# Design review: an antibody Fv against a bacterial sigma factor

The target was a sigma factor, or possibly one domain of it, from the family of proteins that direct bacterial RNA polymerase to promoters.

Target sequence: MSGSASDLQQLYLDHHGWLHGWLRQRMGCSHNAADLAQDTFLRLLSKERDLSPLRDPRAYLSTIAHSLLVNHWRRQAIERAYLQGQSLQ

Starting design: VH: EVQLVESGGGLVQPGGSLRLSCAASGFNISLYYIHWVRQAPGKGLEWVASIFNPGSDTSYADSVKGRFTISADTSKNTAYLQMNSLRAEDTAVYYCARDGDYDDDEGHLVLAIAYWGQGTLVTVSS VL: DIQMTQSPSSLSASVGDRVTITCRASQSILFLLAWYQQKPGKAPKLLIYSADNLQSGVPSRFSGSRSGTDFTLTISSLQPEDFATYYCQQSLNSGEGYTFGQGTKVEIK

Predicted starting complex, target first:
């Protein structure tokens, strides 16, 4: 295993359970929380290859996860409004 | 069109109170973070407070904690900043602002303040 | 706290010049940095988000780049409407809120 693959694996192992719990508390759905947790890691890694300089990895993870969570709630609210508009027609 | 219109600024004595309003249109404030950012005359930008409604997810700069309260009324699509125990150093133009739409067309995160009101002046002076 | 240090605090330039403004974060903020333009008497305007992404409606002469904790805003050919003050801002929520740099004033030479 390369050191880069080991670093990414360790970050996931150290923080995924926490992030999933953080999202589950806010979402109420374990499946949706797991999906957003995975997307959070993917979005972070799409921009960064070396995460060793991070002073507090959970601060970065929660910053990205919060944005995805808000976007999730926005999409749900838009969907509900669309369905209500259709039912009134 | 996204618009934010601040009101409620004015002249107030030290120790006094003011309530600022931010009327939003073109979007639902419950779906975005709303921020207050201030700028003292001739100075730079200073973040003051943020709210994500309806969850009352609020945060404050240390300089205003305990004195200022951010809130929102989703039925009026309006955010507020209640400013108590005002001091001379609170003199500033206060901007209401909103985050961007969190994803661009390529899936990049937009973690930035994309829309700003015109500002309202608060002067704290004897 | 994360401190954002802009340099220079001001500069004088002519129309057509290439202008470079730098912003340094006191610790890693990854790509979580935005650039704003503010003209006198006006609200700030978002130019760049996520270090190097151009906001919709912003002219392509503006660009952002990142090297570690150093971030750069470049105006490739300064226009009359570009004389303004520019701010960087970190958007990492580490419990300390958002932090702006102190600003860089770009003045006509």
């Amino acid at each position: 295993m390369s050191g880069s693959a080991s670093d990414l694996q360790q970050l996931y192992l150290d923080h995924h359970g926490w992030l999933h719990g953080w999202l589950r508390q806010r979402m109420g759905c374990s499946h949706n929380a797991a999906d957003l947790a995975q997307d959070t890691f993917l979005r972070l890694l799409s921009k960064e290859r070396d995460l060793s300089p991070l002073r507090d990895p959970r601060a970065y993870l929660s910053t990205i996860a919060h944005s995805l969570l808000v976007n999730h709630w926005r999409r749900q609210a838009i969907e509900r409004a669309y369905l209500q508009g259709q039912s009134l027609q | 069109e996204v618009q934010l219109v601040e009101s409620g600024g004015g002249l107030v004595q030290p120790g006094g109170s003011l309530r600022l309003s931010c009327a939003a249109s073109g979007f639902n404030i419950s779906l975005y973070y709303i921020h207050w950012v201030r700028q003292a005359p001739g100075k730079g930008l200073e973040w003051v407070a943020s709210i994500f409604n309806p969850g009352s997810d609020t945060s404050y700069a240390d300089s205003v904690k305990g004195r200022f309260t951010i809130s929102a009324d989703t039925s009026k699509n309006t955010a507020y900043l209640q400013m108590n125990s005002l001091r001379a150093e609170d003199t500033a133009v206060y901007y209401c602002a909103r985050d961007g739409d969190y994803d661009d067309d390529e899936g990049h995160l937009v973690l930035a303040i994309a829309y700003w009101g015109q500002g309202t002046l608060v002067t704290v002076s004897s | 706290d994360i401190q954002m240090t802009q340099s220079p605090s001001s500069l004088s330039a002519s129309v057509g010049d290439r202008v470079t403004i730098t912003c340094r974060a006191s610790q890693s903020i990854l790509f979580l940095l935005a650039w704003y333009q503010q003209k006198p008497g006006k609200a700030p305007k978002l130019l760049i988000y996520s270090a190097d992404n151009l906001q919709s409606g912003v002219p392509s002469r503006f660009s952002g780049s990142r090297s570690g904790t150093d971030f750069t805003l470049t105006i490739s050919s300064l226009q009359p409407e570009d004389f303004a003050t520019y701010y960087c801002q970190q958007s990492l929520n580490s419990g300390e809120g958002y932090t702006f740099g102190q600003g860089t004033k770009v003045e006509i030479k």

Every structure and binding outcome here was predicted by computation, and none was measured. Binder residues carry H: or L: for the heavy or light chain and are numbered sequentially, without an antibody numbering scheme. Unprefixed residues belong to the target.

In the starting design, the heavy chain lay along the target helix spanning H66 to R74, with H:D103 forming a salt bridge to R43 and H:L109 resting against R43 and I64. The light chain covered Y60 and its surroundings, and paired L:D52 with K47 and L:R66 with E48.

## CDR-H2 and the light-chain loops

Basically, H:G55K/L:S91L pushed predicted binding upward. H:G55, in CDR-H2, had made no lasting contact, whereas the lysine lay against W73. In CDR-L3, residue L:91 only grazed T63 before and after. A long side chain covering the tryptophan ring was the likelier cause, though neither swap was tested alone. Both were carried forward in the running best.

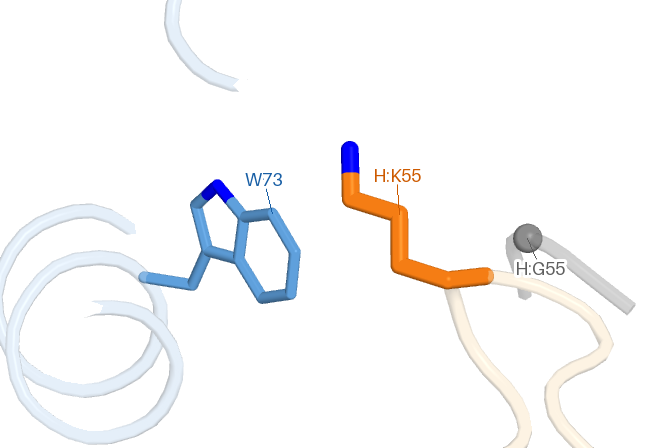
H:G55K beside W73, with the old side chain in gray, the new one in orange and the target in blue. Only one of the repeated predictions is pictured each time, with dashes for its possible hydrogen bonds; the description keeps to bonds found in a majority of the models.

By the model's reckoning, the L:N53Q mutant was about as good a binder as the running best. The CDR-L2 asparagine had hydrogen-bonded to K47, which the longer glutamine only brushed. That bond appeared to contribute little, and the swap was not kept.

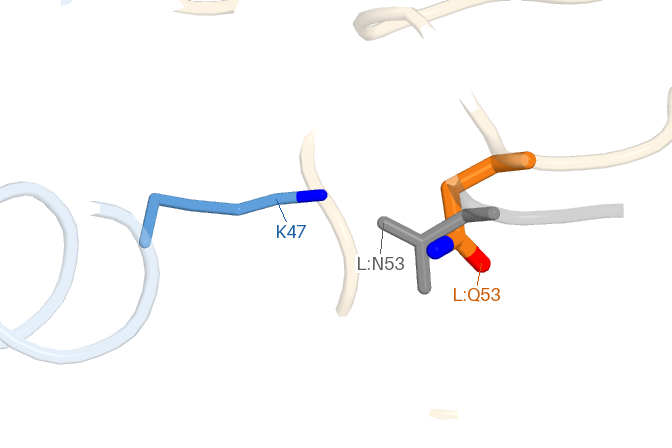
L:N53Q with target residue K47.

## The CDR3 loops at R43 and T63

The binder with H:G107L/L:L92P was a weaker predicted hit than the running best. In CDR-H3, the backbone hydrogen bond at H:107 moved from R43 to S67. In CDR-L3, proline gave up the leucine's packing against A59 and Y60 for a backbone hydrogen bond with T63, while L:L32 settled against Y60. Lost glycine flexibility or lost nonpolar contact could each have been responsible, and both swaps were dropped.

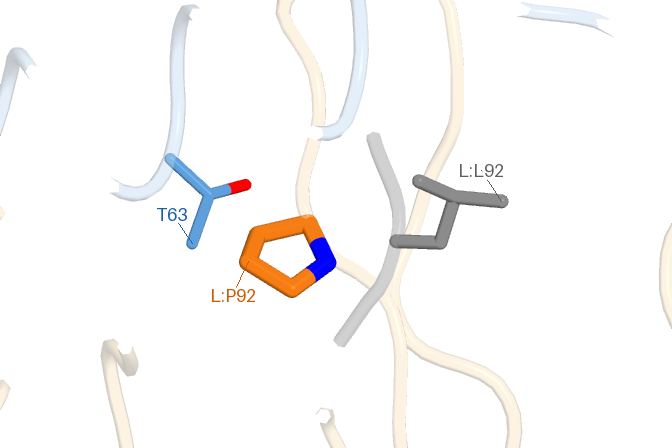
L:L92P near T63, with the old binder overlaid on the new pose.

H:D103E left predicted binding basically where it was. Glutamate at this CDR-H3 position preserved the salt bridges to R43 and R75 and the hydrogen bond to N71, and H:D101 added a backbone hydrogen bond with R74. The flexible arginines seemed to accommodate either length of acid. The aspartate stayed.

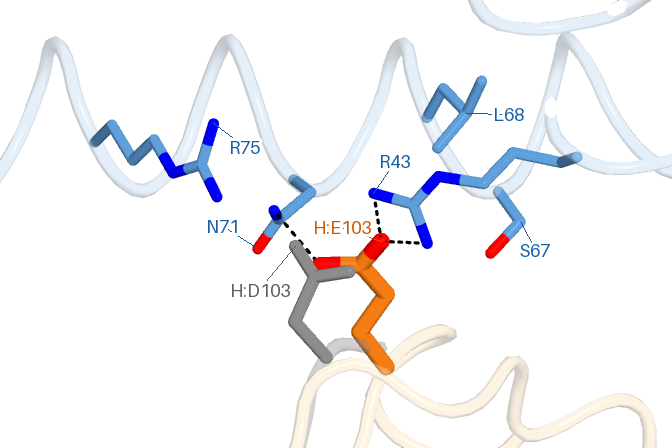
H:D103E among R43, S67, L68, N71 and R75.

## The CDR2 loops at W73 and K47

The model rated the H:K55R mutant a weaker binder than the running best. Lysine had rested on W73, but arginine lay against R26 instead. Since both are positively charged, the result suggested that contact with the tryptophan mattered more than charge alone. The lysine was retained.

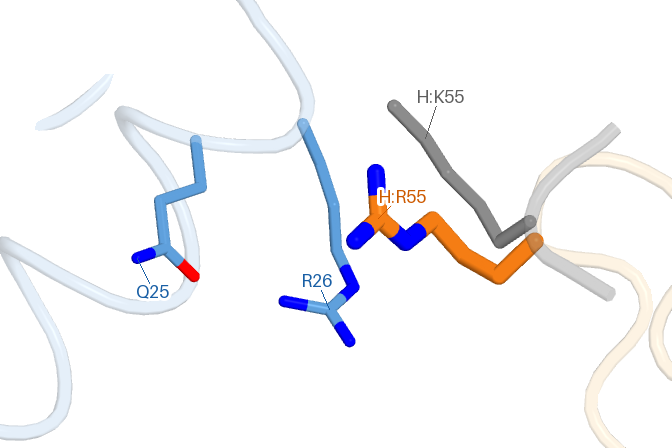
H:K55R with Q25 and R26, the old binder overlaid on the new pose.

With L:N53D/L:N93G, the binder was a weaker hit in the prediction. The aspartate turned the hydrogen bond with K47 into a salt bridge, while the CDR-L3 glycine lost the backbone hydrogen bond that L:N93 had made with T63. L:L92 picked up a backbone bond to T63, and H:L109 came away from I64. Glycine may have loosened the loop, but this mutant alone could not separate the swaps. Neither was kept.

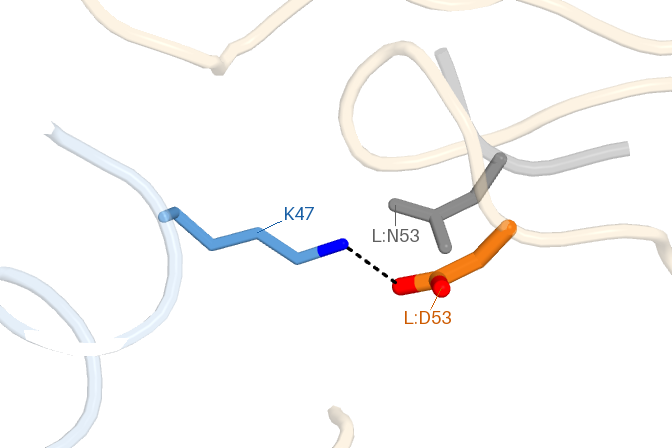
L:N53D, from the double mutant, with K47.

## CDR-L1 around E48 and Y60

Basically, L:F31L drove modelled binding downward. The phenylalanine had reached L44, K47, E48 and I64 and made a backbone hydrogen bond with E48. Leucine held on to K47 alone. The broad ring apparently spanned a partly nonpolar surface that a smaller, branched side chain could not, so it remained in place.

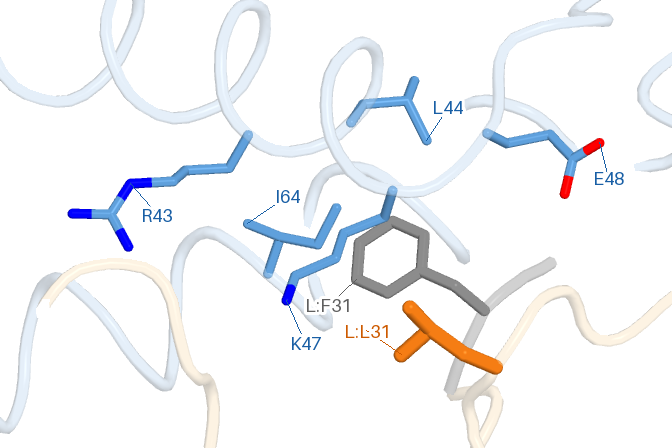
L:F31L among R43, L44, K47, E48 and I64.

By the model's reckoning, the L:L30G mutant bound more strongly than the running best. Leucine had sat against E48, L54 and Y60, whereas glycine merely skimmed E48 and Y60. Its neighbours rearranged: L:Q27 met R55, and L:S28 gained contact with S52 while losing its backbone hydrogen bond to Y60. H:L109 also shifted from I64 to R43. Removing the side chain may have let CDR-L1 settle more comfortably along the target's loop. The swap joined H:G55K/L:S91L in the running best.

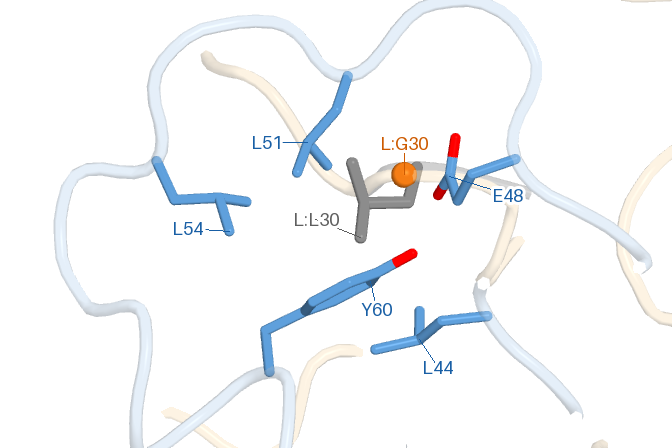
L:L30G with L44, E48, L51, L54 and Y60.

## The basic side chains R74 and K47

The binder with H:D101E was predicted to be a comparable hit to the running best. This CDR-H3 aspartate had been at the fringe of N71 and R74, and glutamate only grazed R74. The extra reach produced no salt bridge, and the swap was set aside.

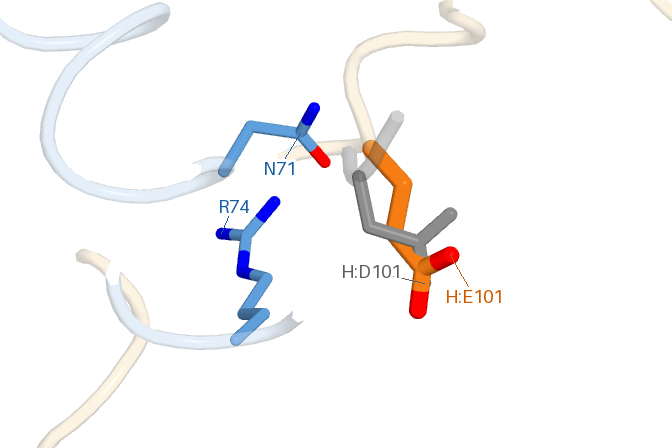
H:D101E near N71 and R74.

On its own, L:N53D moved computed binding essentially nowhere. A salt bridge to K47 again replaced the hydrogen bond, perhaps adding little because L:D52 already paired with that lysine. This pointed to L:N93G as the likelier liability in the earlier double mutant, although the background now included L:L30G. The asparagine stayed.

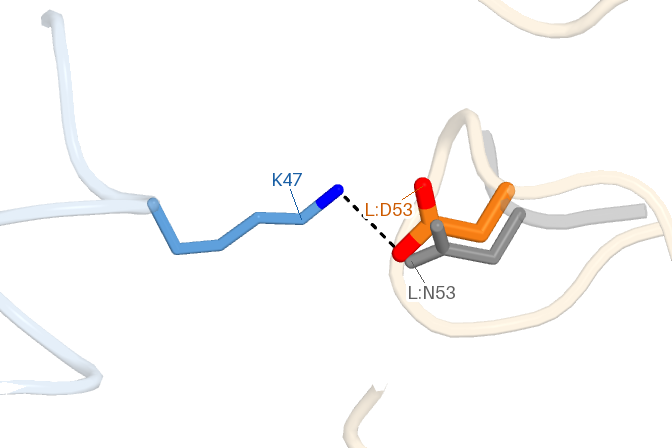
The single swap L:N53D with K47.

## CDR-H3 and its neighbours along the helix

The model judged the H:Y102F mutant about as good a binder as the running best. Without its hydroxyl, the ring still lay against N71 but no longer against R74. Elsewhere, H:F52 gained contact with H66 and H:L109 lost contact with R43. The hydroxyl seemed dispensable, but removing it brought no advantage, and tyrosine was retained.

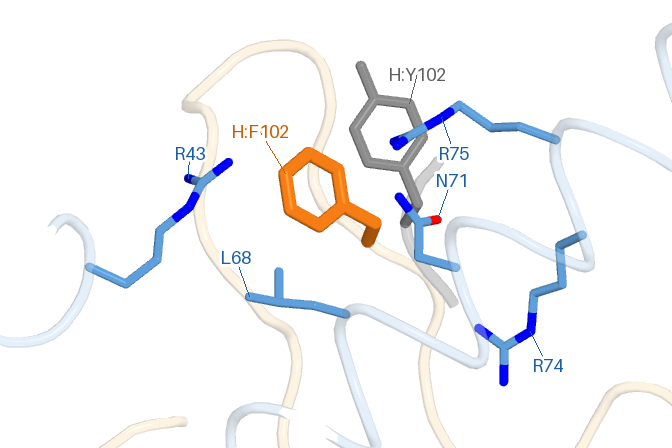
H:Y102F among R43, L68, N71, R74 and R75.

The binder with H:L31V/H:L109E was a far weaker predicted hit than the running best. In CDR-H1, valine kept the contact with R74 and added W73. In CDR-H3, glutamate exchanged the leucine's packing against R43, L68 and N71 for a salt bridge to R43. L:Q27 also gained a hydrogen bond to R55. The likelier problem was a charge placed in a partly nonpolar site, where shedding water can cost more than an ion pair returns. Neither swap was isolated, and both were discarded.

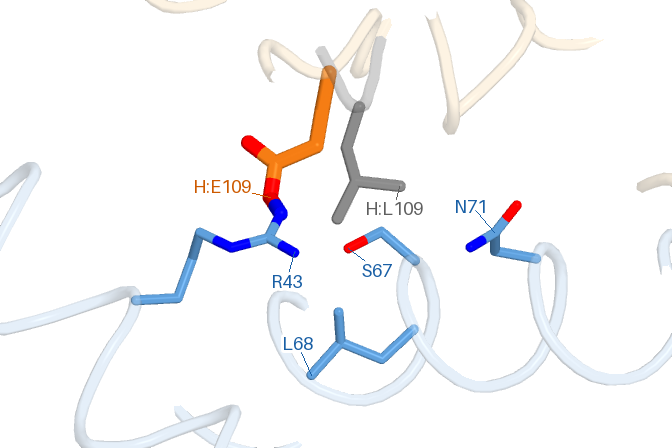
H:L109E with R43, S67, L68 and N71.

## Light-chain contacts from K47 to T63

Basically, L:S50D/L:N93Q left predicted binding unchanged. Residue L:50, in CDR-L2, kept its backbone hydrogen bond with K47, and L:93 kept its own with T63. Bonds involving the main chain can survive a change of side chain, which probably explained the tolerance. The pair was not carried forward.

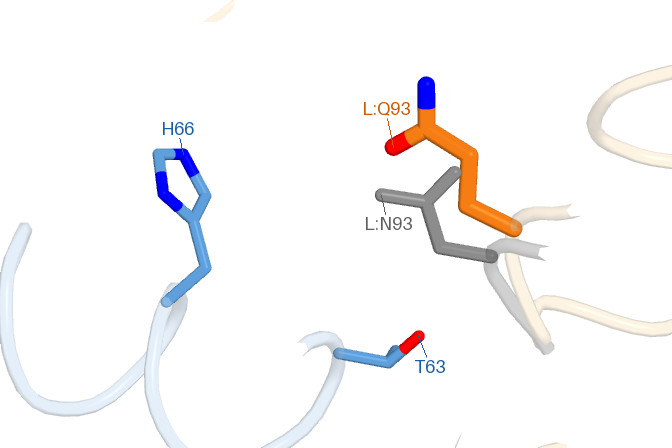
L:N93Q beside T63 and H66.

By the model's reckoning, H:L109I/L:S28D made a weaker binder than the running best. Isoleucine kept R43 and reached I64 but lost L68 and N71. The CDR-L1 aspartate kept L54 and lost S52, while L:Q27 gained a hydrogen bond to R55. Either the altered branching at H:109 or the new charge at L:28 might have spoiled the fit, and the contacts did not settle which. Both were dropped.

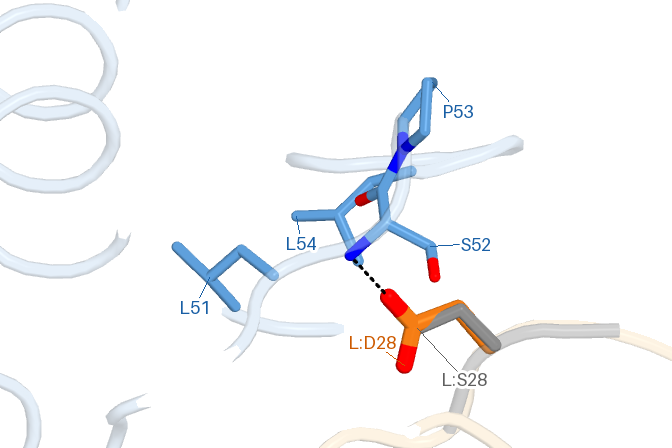
L:S28D alongside L51, S52, P53 and L54.

## The tip of CDR-H2

The binder with H:P54L was a stronger predicted hit than the running best. Proline had made no consistent contact, whereas leucine lay against W73, next to H:K55. H:D103 also gained a salt bridge to R75, and H:L109 lost contact with R43. Fuller nonpolar coverage of the tryptophan was a plausible cause, though releasing the proline's backbone constraint may have helped too. The swap was kept.

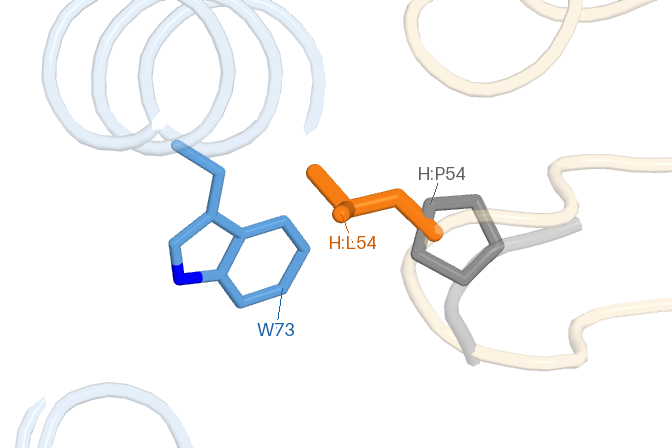
H:P54L with W73, the old binder overlaid on the new pose.

## The whole interface

The overall best design carried H:P54L/H:G55K/L:L30G/L:S91L. It was predicted to bind far better than the starting design, and its interface was modelled with confidence.

Final design: VH: EVQLVESGGGLVQPGGSLRLSCAASGFNISLYYIHWVRQAPGKGLEWVASIFNLKSDTSYADSVKGRFTISADTSKNTAYLQMNSLRAEDTAVYYCARDGDYDDDEGHLVLAIAYWGQGTLVTVSS VL: DIQMTQSPSSLSASVGDRVTITCRASQSIGFLLAWYQQKPGKAPKLLIYSADNLQSGVPSRFSGSRSGTDFTLTISSLQPEDFATYYCQQLLNSGEGYTFGQGTKVEIK

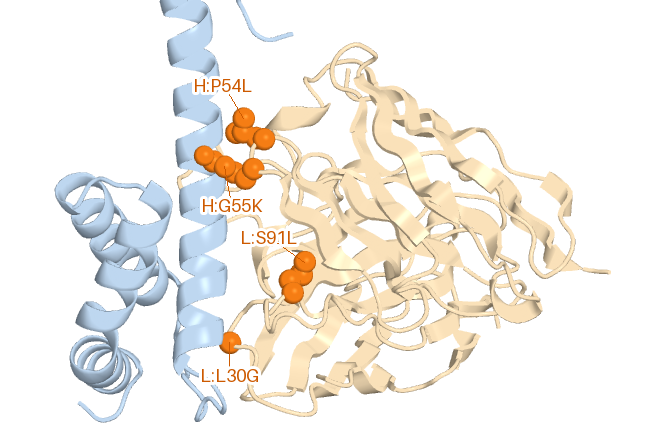
The final complex, with the target in pale blue, the binder in pale orange and the side chains that differ from the start as orange spheres.

On the heavy chain, the predictions favored covering W73 with leucine at H:54 and lysine at H:55, beside H:F52. The best models placed an acid at H:103 against R43 and R75, where aspartate and glutamate served equally, and either tyrosine or phenylalanine suited H:102. Leucine looked safest at H:109, near I64 and L68, though that evidence came from double mutants.

On the light chain, the predictions favored phenylalanine at L:31, spanning K47, E48 and I64, with glycine beside it at L:30. The salt bridges from L:D52 to K47 and L:R66 to E48 persisted but were never tested, and further acids near K47 brought no computed gain.

The predictions argued against leucine at L:31 and arginine at H:55. Less certainly, because the swaps came in pairs, they also discouraged a charge at H:109, bulk at H:107, proline at L:92 and glycine at L:93. Overall, they favored covering the target's aromatic and nonpolar surfaces over adding more acids opposite its basic residues.